Mutating a minibinder against glucose-fructose oxidoreductase

The target is a bacterial glucose-fructose oxidoreductase.

Target sequence: MNTPSHDSTRRAFLQVAAASAVGASLSPRAFARRMAGSTPPPTLRWGIVGTGQIASSMASSIKAAQSADLAAVSSRRLESAQAFAERYGTAHAFDSWEEMANSDKVDALYVATPTSVREEICIAAARGGKHVLGEKPLASLASVDRILAACRENDVAFMDGTHFSHHPRTRELQARRDGWIGATTLVDSSCAFNLQDRSNIRYNTELEPMGAIGDAGWYNMRAAVECLPPGVKLESVSAVLRRDKETGAAMGGSGELRFEGGLRSTWTCGFDASPSSMHVHIEGADGQIEMPGFLFQDSDHSARLEVKRAGGEPTTHRIASGSPGSVLMFEDMAAAAADPSLRAGWANRTRRTQALLDAVWHVALAAEASGR

Starting minibinder sequence: DKIKYVKRIFKIDYDGNDYTITTETETDFEEKTKTVTVTVKDNNADDDDDDDKDKEHKTIYKFPL

Every structure and outcome below comes from computation rather than measurement.

Consider L65D, at the binder's C terminus, where Leu65 has no stable contact with the target. Relative to the running best, for now the starting design, predicted affinity is lowered. Asp65 makes no stable contact either, while binder Lys34 loses its hydrogen bond to the backbone of target Ala366. These contacts do not clearly explain the drop. Leu65 stays.

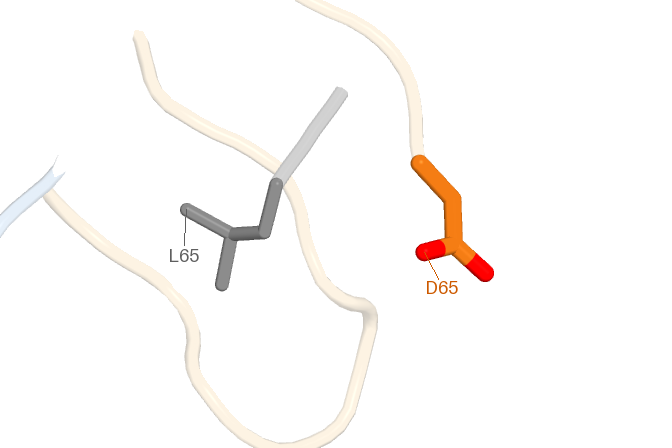
L65D, with the old binder laid onto the new pose, the old side chain gray and the new one orange; target residues, blue in close-ups, are too distant to appear here. Dashes in these pictures mark polar contacts in a single prediction; the text counts only contacts that most of the models share.

V40E changes the binder's third strand, where Val40 rests against target Leu234, Glu235 and Ser236. For this variant, predicted affinity relative to the running best falls sharply. The binder can no longer be placed reliably on the target. A likely reason is that a longer, charged side chain fits poorly where compact valine sits, especially beside the negative charge of target Glu235. Val40 is kept.

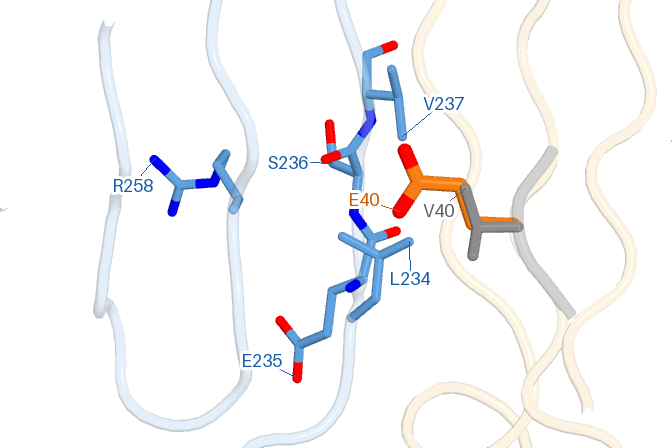
V40E laid onto the earlier design's pose, with target Leu234, Glu235, Ser236, Val237 and Arg258.

In the binder's fourth strand, His57 lies against target Glu235. The H57N variant is predicted to bind about as well as the running best. Asn57 touches the same glutamate, suggesting that a smaller polar group can stand in for the ring. The hydrogen bond from binder Lys34 to target Ala366 disappears again, this time at no evident cost. The mutation is not carried forward.

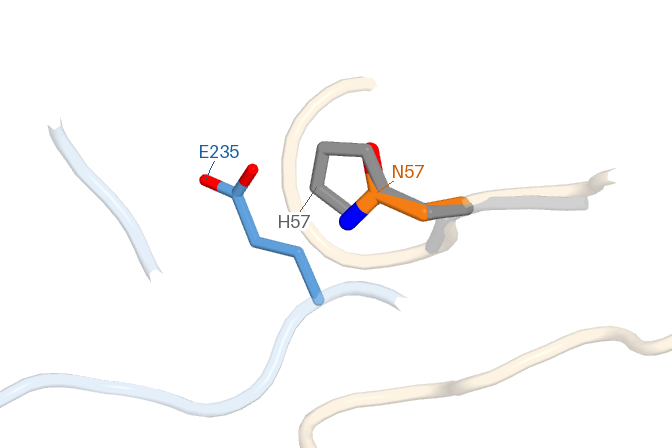
H57N beside target Glu235.

I12E alters the binder's first strand, where Ile12 nestles against Leu141 and Ala355 in the target's helices. Predicted affinity for the variant goes down steeply. No dependable bound arrangement emerges. Both target side chains are nonpolar, so glutamate would probably have to shed water with little compensation from either. Ile12 stays.

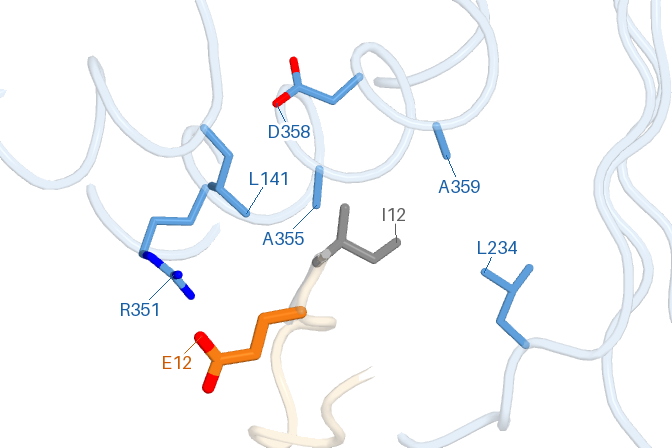
I12E laid onto the earlier design's pose, with target residues including Leu141, Ala355 and Asp358.

N17T/D54K pairs two binder mutations: Asn17, in the second strand, touches target Lys233, while Asp54, in a loop, has no lasting target contact. The prediction is that the pair strengthens binding. Thr17 keeps the contact with Lys233 and adds a hydrogen bond to it, Lys54 finds no steady partner, and binder Lys34 loses its bond to target Ala366. Threonine suits beta strands and may present its hydroxyl well, but the charge reversal at position 54 could also contribute. Both mutations enter the running best.

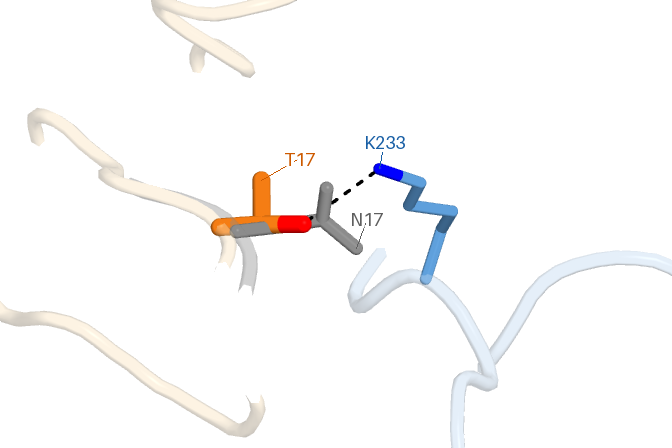
N17T beside target Lys233.

Now consider D13N/T17N. Binder Asp13, in the first strand, forms a salt bridge with target Arg351, and binder Thr17 touches and hydrogen-bonds to target Lys233. Relative to the running best, modelled affinity is lowered. Asn13 holds Arg351 through a hydrogen bond, and the restored Asn17 only grazes Lys233. The looser contact at position 17 may matter, although this pair cannot separate the two effects. Neither mutation is kept.

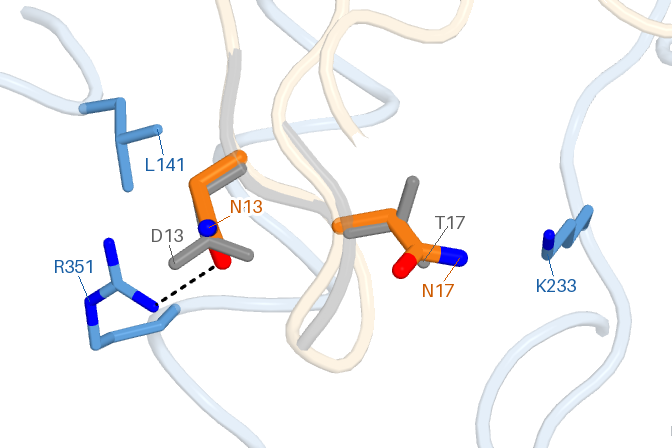
D13N/T17N with target Leu141, Lys233 and Arg351.

D13Y/D15W replaces two binder aspartates. Asp13 pairs with target Arg351, while Asp15, in the adjoining loop, lies against target Arg352, forms a salt bridge with it and hydrogen-bonds to the backbone of target Gly231. For this variant, computed affinity falls far below that of the running best. The new rings lean on the same arginines, but both salt bridges and the Gly231 bond are gone. The binder also shifts, and its Thr17 loses the hydrogen bond to target Lys233. Added bulk and lost charge pairing plausibly combine to do the damage. Both aspartates stay.

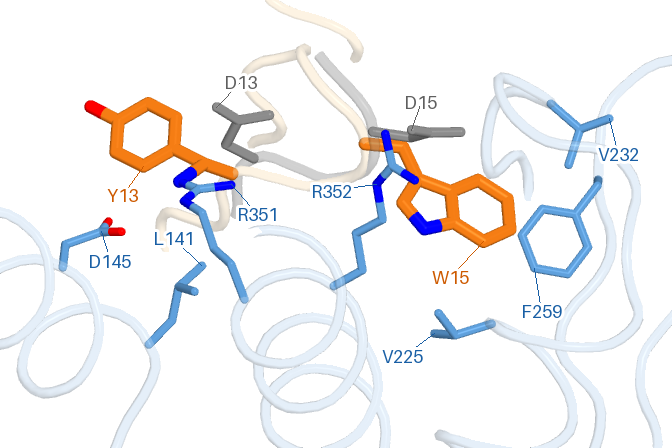
D13Y/D15W with target residues including Val232, Phe259, Arg351 and Arg352.

Binder Asn43 sits in a loop without a consistent target contact. The N43D variant is expected to bind about as well as the running best. Aspartate finds no partner there either. The hydrogen bond between binder Thr17 and target Lys233 is lost, which suggests that this bond alone is not decisive. The running best is unchanged.

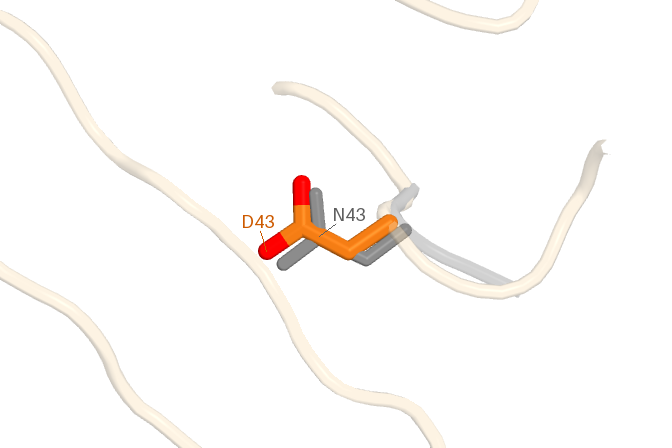
N43D, with no target residue near enough to draw.

Y19E/T23V changes two residues in the binder's second strand. Tyr19 lies against target Leu234 and hydrogen-bonds to its backbone, and Thr23 touches target Val363 and Ala366. Predicted affinity goes down a long way. The modelling yields no trustworthy placement from which to read new contacts. Valine is close to threonine in shape, so trading an aromatic ring for a charge beside leucine seems the likelier cause, though neither mutation is tested alone. Both are dropped.

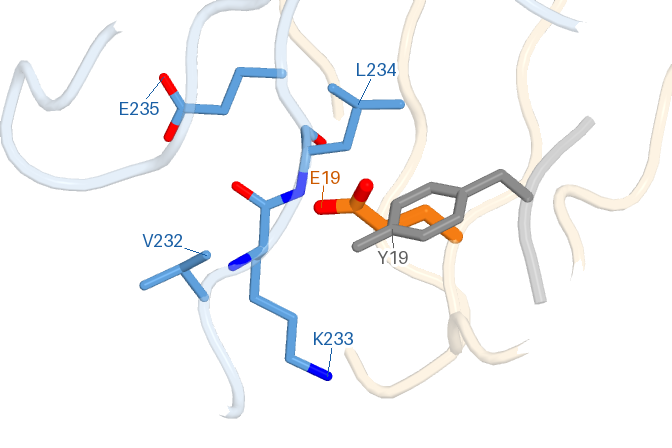
Y19E laid onto the earlier design's pose, with target Val232, Lys233, Leu234 and Glu235.

Y61M lies in the binder's fourth strand, where Tyr61 touches target Ser238 and hydrogen-bonds to the backbone of target Val237. The computed result is that Y61M strengthens binding. Met61 keeps the Ser238 contact and gives up the hydrogen bond, so the contacts alone do not explain the gain. Perhaps a slimmer, flexible side chain settles more easily against this target strand. Y61M joins N17T/D54K in the running best.

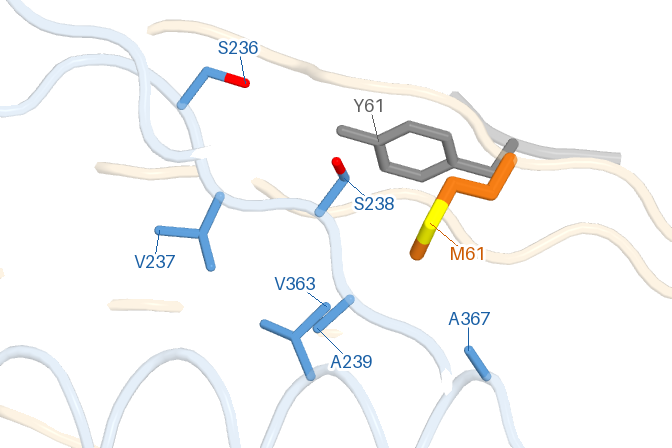
Y61M with target residues including Val237, Ser238, Val363 and Ala367.

Consider E31K, a charge reversal in a binder loop where Glu31 has no regular contact with the target. Predicted affinity is neither raised nor lowered appreciably. Lys31 also stays out of the interface, which probably explains the indifference to charge. Glu31 is retained.

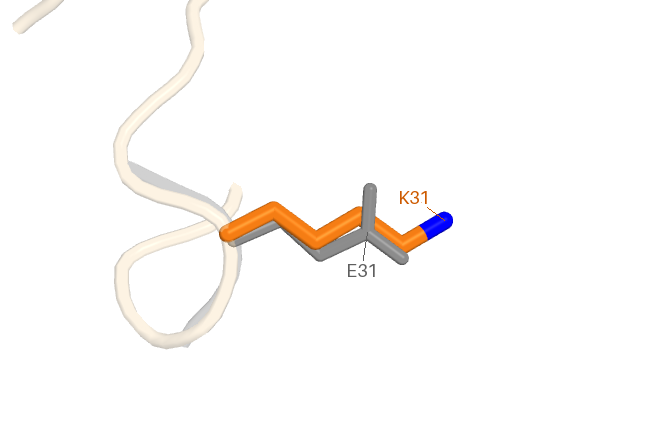
E31K, with no target residue within drawing distance.

D13N/D42N neutralizes two binder side chains: Asp13 forms a salt bridge with target Arg351, and Asp42, in the third strand, forms one with target Lys233. For this variant, predicted affinity stays about level with the running best. Asn13 hydrogen-bonds to Arg351, and Asn42 scarcely reaches Lys233. Binder Asp15 also loses its salt bridge with target Arg352, and binder Thr17 no longer rests on Lys233. These charge pairs may bring little net benefit, as often happens when water competes for them. The variant is not adopted.

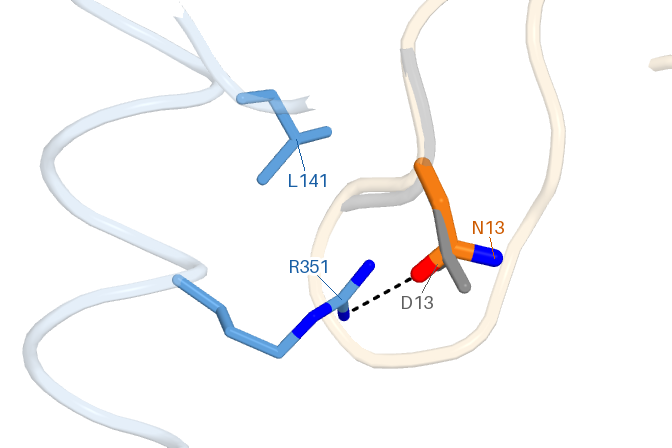
The D13N mutation of D13N/D42N, with target Leu141 and Arg351.

D13N alone isolates the binder aspartate that pairs with target Arg351. Predicted affinity stays about the same. Asn13 replaces the salt bridge with a hydrogen bond, so a neutral polar group of similar size appears sufficient. This points toward T17N as the cause of the earlier D13N/T17N decline, although that comparison precedes Y61M. The running best keeps Asp13.

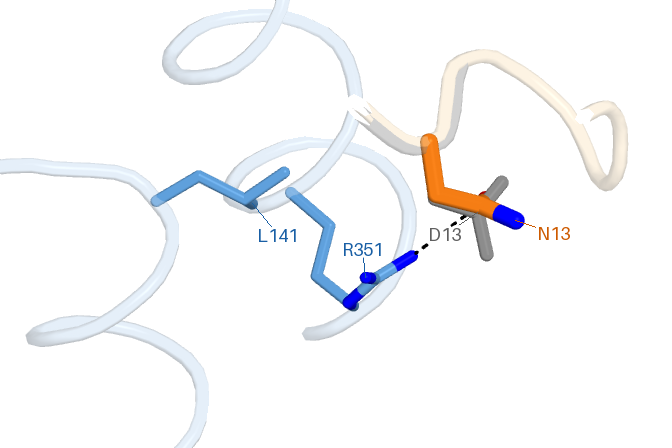
D13N with target Leu141 and Arg351.

K58R swaps one positive side chain for another in the binder's fourth strand, where Lys58 has no persistent target contact. The expectation from modelling is that K58R leaves binding essentially unchanged. Arg58 likewise does not engage the target, so there is presumably little to gain or lose. Lys58 stays.

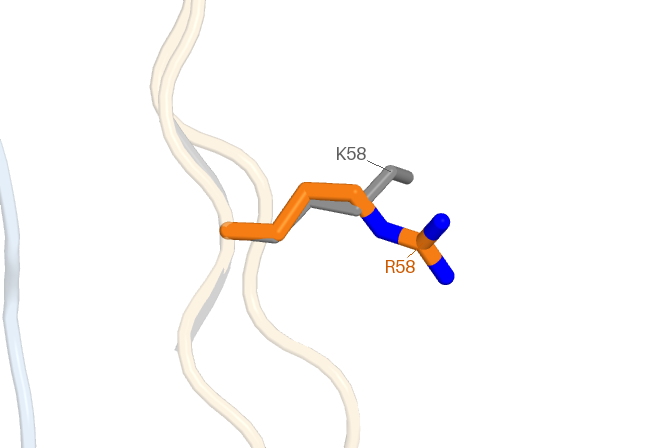
K58R, with no target residue close enough to show.

Consider K4T/D13N, both in the binder's first strand, where Lys4 has no stable target contact and Asp13 pairs with target Arg351. Relative to the running best, predicted affinity is lowered. Thr4 just brushes target Gly371, and Asn13 again hydrogen-bonds to Arg351. Since D13N alone makes little difference on this background, K4T or the combination is probably responsible, though the contacts do not show why. Neither mutation is kept.

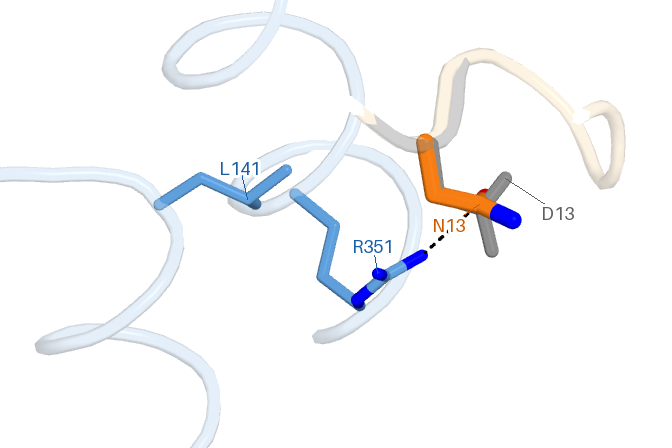
The D13N mutation of K4T/D13N, with target Leu141 and Arg351.

The best design overall is N17T/D54K/Y61M. It has a confidently modelled interface and is predicted to bind far better than the starting design.

Final sequence: DKIKYVKRIFKIDYDGTDYTITTETETDFEEKTKTVTVTVKDNNADDDDDDDKKKEHKTIMKFPL

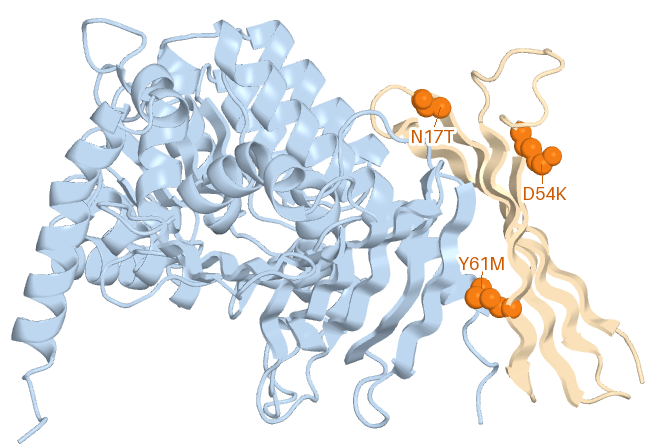
The whole final complex, with the target pale blue, the binder pale orange and the side chains changed by N17T/D54K/Y61M as orange spheres.

The predictions favor a binder whose strands lay uncharged, largely hydrophobic side chains across the target's helix and strand. Binder Ile12 meets target Ala355, Val40 lies along target Leu234 to Ser236, and Tyr19 contacts target Leu234 and bonds to its backbone. Binder Phe10, Tyr14, Val36, Val38 and Phe63 extend this surface, although no variant tests them. At binder position 61, methionine is preferred to tyrosine against target Ser238. Threonine at position 17, beside target Lys233, is favored in company with binder Lys54.

Near target Arg351 and Arg352, the predictions favor small polar side chains: aspartate or asparagine at binder position 13, with aspartate retained at 15. They argue against placing bulky aromatics at both positions together, and against glutamate at 12, at 40 and probably at 19. Binder positions 31, 43, 57 and 58 tolerate the substitutions tried, but L65D and K4T/D13N caution that positions outside the interface may still affect predicted binding.